# Designing a minibinder for a putative restriction endonuclease domain

The target is a putative restriction endonuclease domain-containing protein from Myxococcota.

Target sequence: MEEAARRPFTVDEVYRMLEVGILHEDEHVELLDGELVVVSPQGPTHSSLAVVIRRLLERAYGEGFHVRDHSPFLVSQRSLPEPDVSVIRGEPQAYLAEHPTAGDAVLVVEVAITSRPLDRRKARFYAEAGVPMYWLVDVPRRQVEVRTRPQGGTYALTTIVDEDEALALPERGVKVPVAAVLGA

Starting binder sequence: DEEDEELRDIALSFLDFWFSVLSKKSPNENVARLFKSLTEILKSMKSSEEIVEFISRVRKEFKEFRKEIEKN

In silico complex, binder last:
């Protein structure tokens, strides 16, 4: 297994590379299980929906939470993904020195313009971090895959919520229509 | 010293990652041969400053090379 010999990176090493200039800021990468993965450029639909979803969730959650887009979430020393949207406990000022991590996020959202194995792979990292709910927003199918009950590196429950239905939110009593998540 | 050797190891791994990305887009025997040469040069470097300058120079050259590939 020649490919298995590649040395894994840590989060500290990624930031060391940025500091000294080995890795440049415009080389958009994520760290997943020690592996650097190139992040594809975002198209207009993906970018716009991430903002729509962030605003919807900010209104739905209110005090006690803040919502981020395209921001790092610390899963482990070997994994620092950048979810499209994340709902984080507390005020953003509490995270000026450290990224949010396990226990800080109640919901993570990825927006899929096309079906990709990477989207399913990323769900495992959020489950590993114990994130209670994960949304895969399937734009082509106009539905949301909701994963809950994290158990190590997997979610024990997957539910499909269709365009004419609404999404339940962790720790909140209001629901968000799938149609609104899709831009309606 | 130990800090220099640690940075060299990191830089070697990053160089390998970068060539794997480039090789997927444009498999080429000349690119593979160049990567082997760059790896040996990097292994011989002694200071963090040399390593950082080398990687910066390599990045600049491959940025221009990548532009030529993408035009085709």
């Amino acid at each position: 297994m020649e490919e298995a010999a590649r040395r894994p990176f840590t989060v500290d090493e990624v930031y060391r590379m940025l500091e000294v200039g080995i890795l440049h800021e415009d080389e958009h990468v994520e760290l997943l299980d020690g592996e650097l993965v190139v992040v594809s450029p975002q198209g207009p639909t993906h970018s716009s929906l991430a903002v729509v979803i962030r605003r919807l969730l900010e209104r739905a959650y209110g005090e006690g939470f803040h919502v981020r887009d395209h921001s790092p979430f610390l899963v482990s020393q070997r994994s620092l993904p950048e979810p499209d949207v994340s709902v984080i406990r507390g005020e953003p000022q509490a995270y000026l020195a450290e990224h949010p991590t396990a226990g800080d996020a109640v919901l993570v959202v990825e927006v899929a313009i096309t079906s990709r194995p990477l989207d399913r792979r990323k769900a495992r990292f959020y489950a590993e971090a114990g994130v209670p709910m994960y949304w895969l927003v399937d734009v082509p199918r106009r539905q949301v895959e909701v994963r809950t009950r994290p158990q190590g590196g997997t979610y024990a429950l997957t539910t499909i919520v269709d365009e004419d239905e609404a999404l339940a939110l962790p720790e909140r009593g209001v629901k968000v229509p799938v149609a609104a998540v899709l831009g309606a | 010293d130990e800090e220099d050797e640690e940075l060299r190891d990191i830089a070697l791994s990053f160089l390998d990652f970068w060539f794997s990305v480039l090789s997927k887009k444009s498999p080429n025997e000349n690119v593979a041969r160049l990567f082997k040469s760059l790896t040996e040069i990097l292994k011989s470097m002694k200071s963090s400053e040399e390593i950082v300058e080398f990687i910066s120079r390599v990045r600049k050259e491959f940025k221009e090379f990548r532009k030529e590939i993408e035009k085709n």

Every structure and outcome here is computed, and no binding has been measured.

## 1. R59A

R59A is predicted to impair binding. In helix 3 of the starting binder, R59 forms a salt bridge with target E27 and hydrogen bonds to the backbone of target G21 and I22. Alanine can supply neither interaction, which probably explains why the mutant cannot be placed reliably on the target. The starting design remains the incumbent.

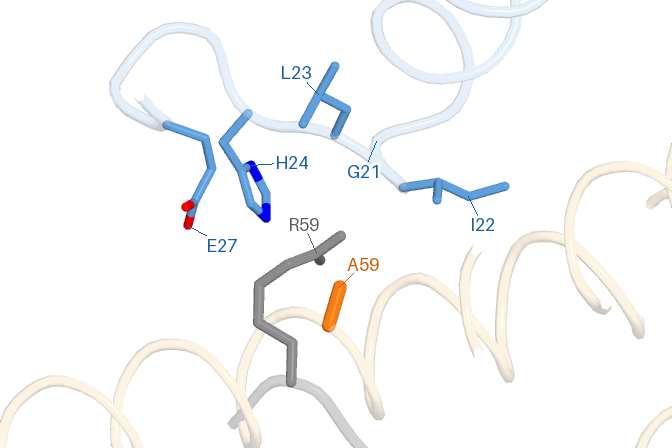
R59A near target G21, I22 and E27, with the old side chain gray, the new one orange and target residues blue. Only one of the repeated predictions is pictured each time, with dashes for its possible hydrogen bonds; only those that persist from model to model count as bonds in the text.

## 2. S13G+F14L+K25I

With S13G+F14L+K25I, the modelled interface improves, and all three helix 1 edits are kept. S13 rests against target F9, whereas glycine only grazes target F9 and R7. Leucine at 14 retains the phenylalanine's contacts with target M17 and I22 but gives up target L23 and L36. Neither residue at 25 engages the target consistently.

Elsewhere, binder D9 meets target R7 and binder V52 reaches target I22, while binder R59 loses its bonds to the backbone of target G21 and I22. Smaller side chains may let the helix settle differently, but no single edit can be credited.

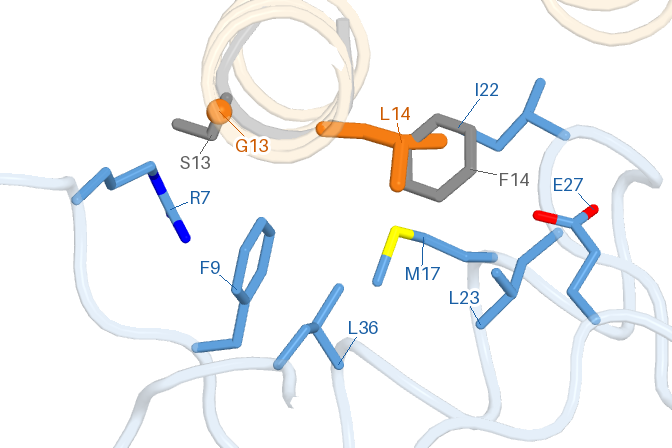
F14L and S13G beside target R7, F9, M17, I22, L23 and L36.

## 3. L14A

Predicted affinity falls with L14A. Leucine lies against target M17 and I22, while alanine hardly reaches them. This greasy patch seems to need a longer nonpolar side chain to cover it, and the incumbent keeps L14.

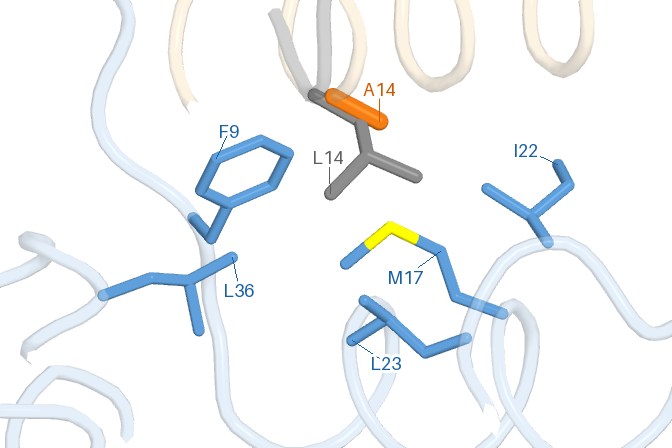
L14A with target F9, M17, I22, L23 and L36.

## 4. I10Y+F17Y+R59D

The I10Y+F17Y+R59D mutant is far less likely to bind, by the model, and is discarded. Its pose is too uncertain to read, so only the incumbent's contacts offer clues. Binder I10 touches target E13 and M17, where tyrosine may be too bulky. Binder F17 covers target V29, L36 and V38, a nonpolar strand surface ill suited to a hydroxyl. Aspartate at 59 replaces the salt bridge to target E27 with a potentially repulsive charge. Any of these could contribute.

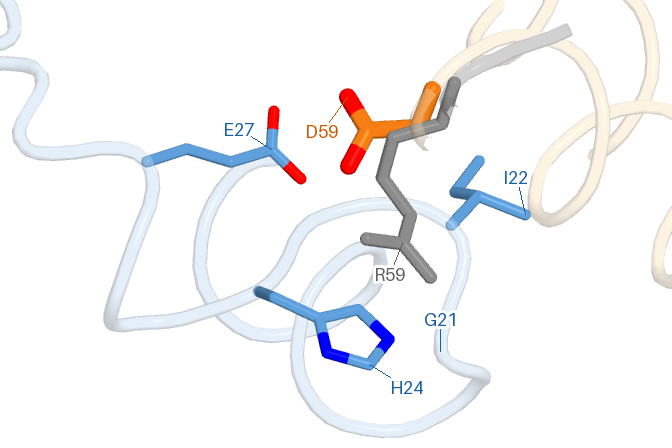
R59D laid onto the incumbent's pose, near target G21, I22, H24 and E27.

## 5. K63E

K63E is predicted to diminish binding. The lysine, in helix 3, pairs with target D26, whereas glutamate puts a negative charge near target E27. Binder V21 also loses touch with target V38. Trading attraction for repulsion at this acidic spot is the likely cost, and K63 stays.

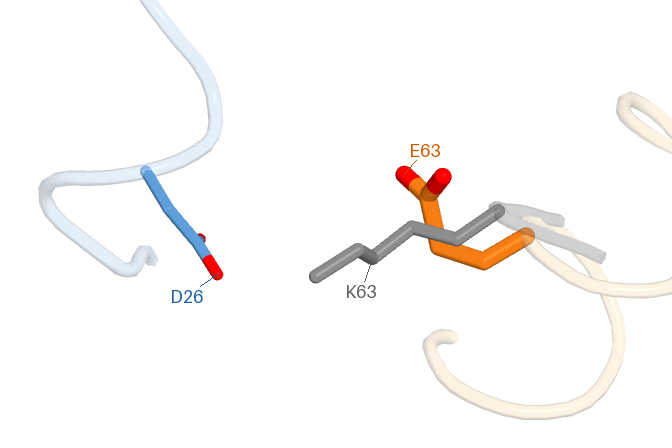
K63E beside target D26.

## 6. I55F

I55F is predicted to boost binding and joins the incumbent. Both side chains reach from helix 3 to target I22, but in the mutant binder L14 also meets target L23, and binder W18 meets target E27. The larger ring may fill the space beside the target's loop better and so help seat helix 1.

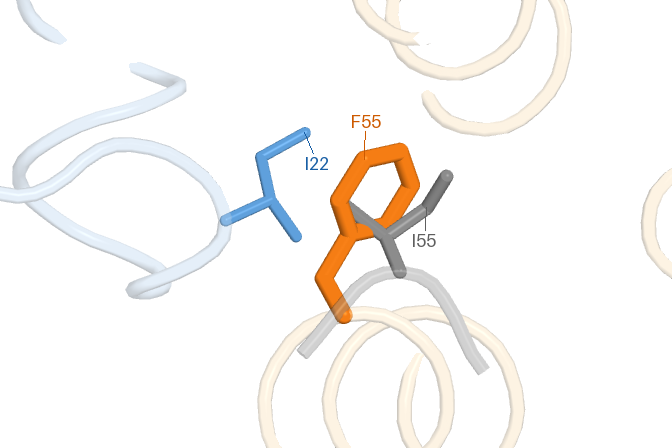
I55F next to target I22.

## 7. I10L+F55M

Predicted affinity rises with I10L+F55M, and both edits are carried forward. Leucine preserves the isoleucine's contacts with target E13 and M17 and adds target F9. Methionine, nonpolar and flexible, stays against target I22. Binder W18 now hydrogen bonds to target E27 and binder S20 touches target R6, although binder E3 and E6 let go of target R16. A better nonpolar fit is plausible, but the two edits' shares cannot be separated.

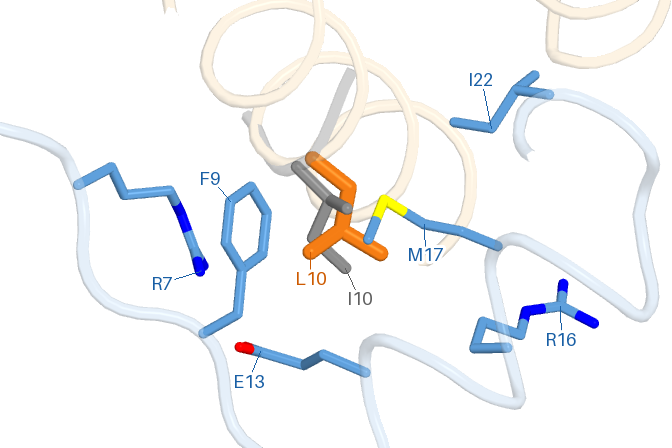
I10L among target F9, E13, R16, M17 and I22.

## 8. S47T

S47T leaves predicted binding essentially unchanged. The position lies in a binder loop, where neither serine nor threonine makes lasting contact with the target, so the added methyl has little to act on. The incumbent stands.

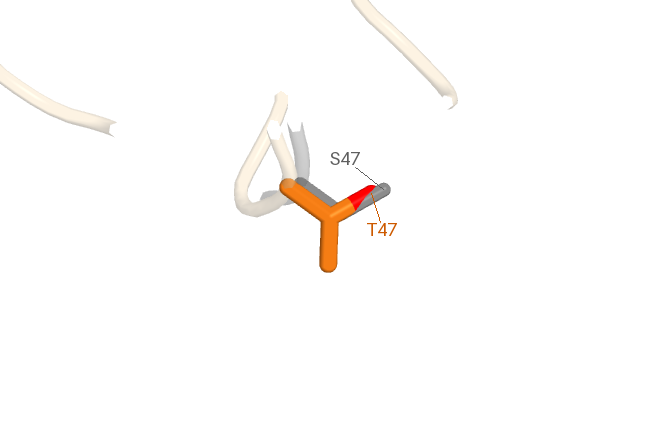
S47T, with no target residue near enough to draw.

## 9. L10Y+A11Q

Under L10Y+A11Q, the modelled interface deteriorates sharply, and both edits are dropped. No dependable pose emerges. In the incumbent, L10 fits against target F9, E13 and M17, and A11 just brushes target I22. Larger, more polar residues could crowd this surface. Tyrosine at 10 again accompanies a steep decline, but again it comes with another change, so its role is uncertain.

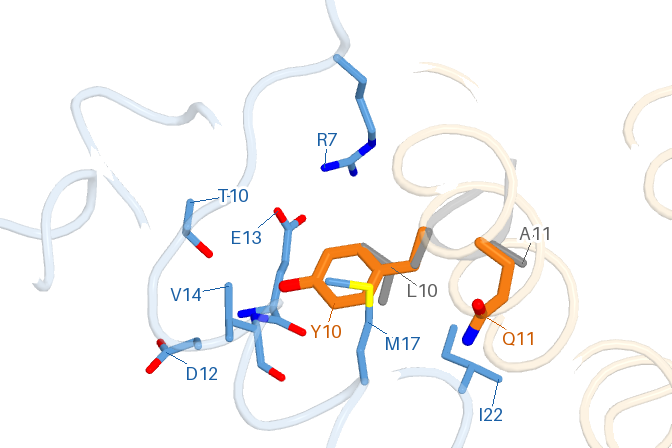
L10Y and A11Q laid onto the incumbent's pose, near target R7, E13, M17 and I22.

## 10. S20A

With S20A, the binder is about as likely to bind, by the model. This helix 1 serine leans on target R6, and alanine makes only glancing contact. The interaction apparently matters little, and the incumbent retains S20.

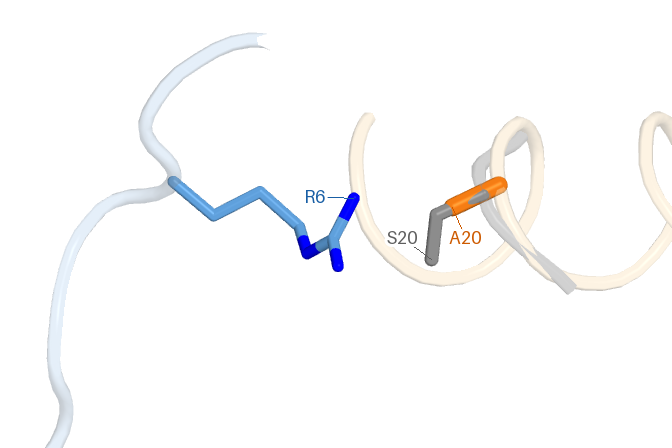
S20A beside target R6.

## 11. G13V+D16P+R66E

G13V+D16P+R66E is predicted to impair binding severely, and none of the edits is kept. The mutant has no trustworthy placement. G13 skims target R7 and F9, possibly leaving no room for a branched valine. Proline at 16 removes a salt bridge to target R6 and is apt to disrupt helix 1. R66, in helix 3, has only marginal contact with target V38, so its contacts say little about the charge reversal. The damage cannot be assigned to one edit.

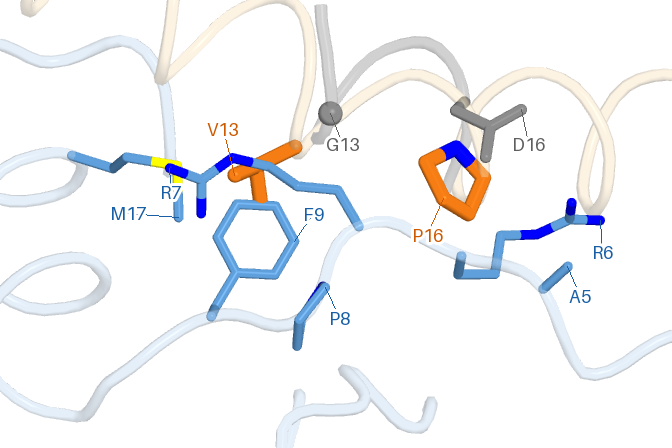
D16P and G13V laid onto the incumbent's pose, near target A5, R6, R7, P8 and F9.

## 12. K24E

Predicted affinity holds roughly steady with K24E. Neither lysine nor glutamate at this helix 1 position has a persistent target partner, which probably explains why reversing the charge is tolerated here, unlike at 63. The edit is not adopted.

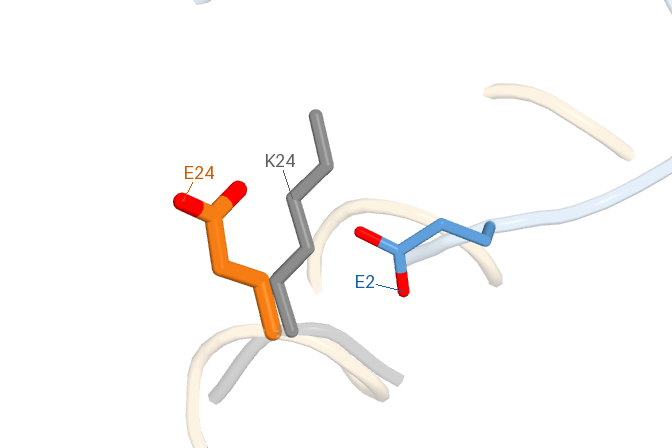
K24E with target E2.

## 13. D16L+M55G

The modelled interface deteriorates with D16L+M55G, so the incumbent stays. Leucine at 16 touches target A5 but cannot replace the aspartate's salt bridge to target R6. Glycine at 55 leaves almost nothing of the methionine's contact with target I22. Binder V52 also loses target I22, and binder W18 loses its hydrogen bond to target E27. New contacts, from binder L7 to target V20 and binder R59 to target L23, apparently do not compensate. Either edit, or both, could be responsible.

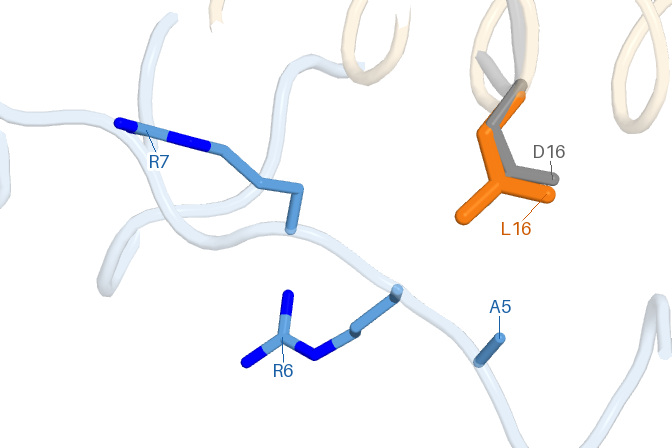
D16L near target A5, R6 and R7.

## 14. K24R

K24R makes no appreciable difference to predicted binding. The lysine has no regular partner, while arginine approaches the similarly charged target R6, and binder S20 loses its contact there. Any repulsion seems minor, consistent with a tolerant position. K24 remains.

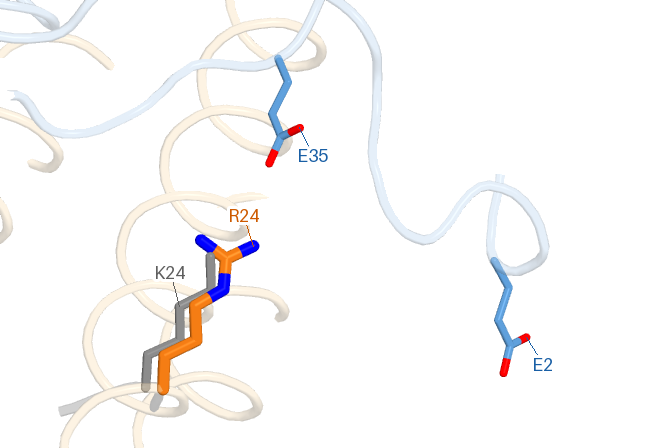
K24R with target E2 and E35.

## 15. A11N

A11N is predicted to diminish binding drastically and is rejected. Alanine makes only light contact with target I22, yet with asparagine the binder has no reliable pose. An amide may be too large or too polar for this spot, and asparagine also favors helices less than alanine does. Crowding or polarity would fit the mutant containing A11Q as well. A light contact need not mean a tolerant position.

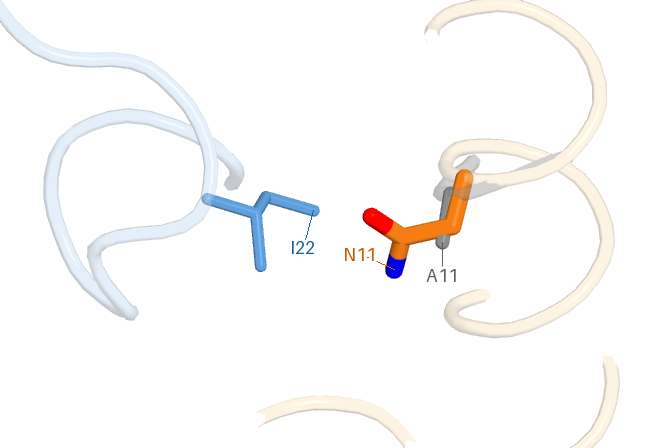
A11N beside target I22.

## What the target wants

The best design is mutant 7, which carries I10L+S13G+F14L+K25I+I55M relative to the start. It is far more likely to bind than the starting design, by the model, and its interface is predicted with confidence.

Final binder sequence: DEEDEELRDLALGLLDFWFSVLSKISPNENVARLFKSLTEILKSMKSSEEIVEFMSRVRKEFKEFRKEIEKN

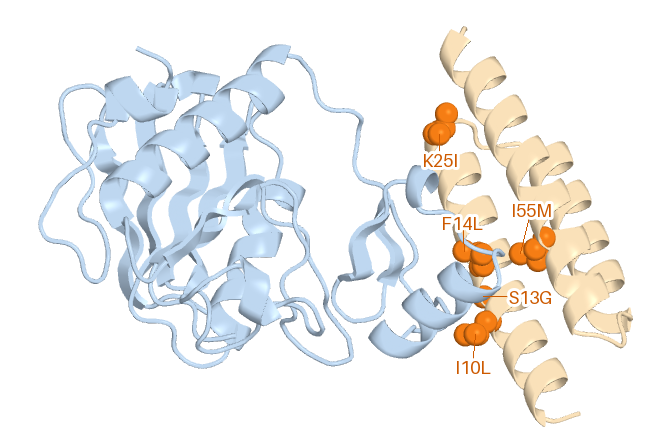
The final complex, with the target pale blue, the binder pale orange and side chains that differ from the start as orange spheres.

The predictions favor a nonpolar center. Binder L10 and L14 cover target F9, M17, I22 and L23, while binder V52 and a large hydrophobic residue at 55 meet target I22 from helix 3. Binder F17 and V21 cover the target's strand surface around V38, though neither is varied alone. Small residues appear to suit binder position 11 and, less certainly, 13.

Around this center, the predictions favor complementary charges. Binder R59 and K63 pair with target E27 and D26, and each is costly to replace with the residues tried. Binder D9 and D16 pair with target R7 and R6, and binder W18 hydrogen bonds to target E27, though their separate contributions are untested.

The predictions argue against shortening binder L14 or R59 to alanine, placing acids opposite target D26 and E27, and putting an amide at binder position 11. Tyrosine at 10, proline at 16 and glycine at 55 are suspect, but appear only in combinations. Binder positions 20, 24 and 47 tolerate the edits tried without offering a gain.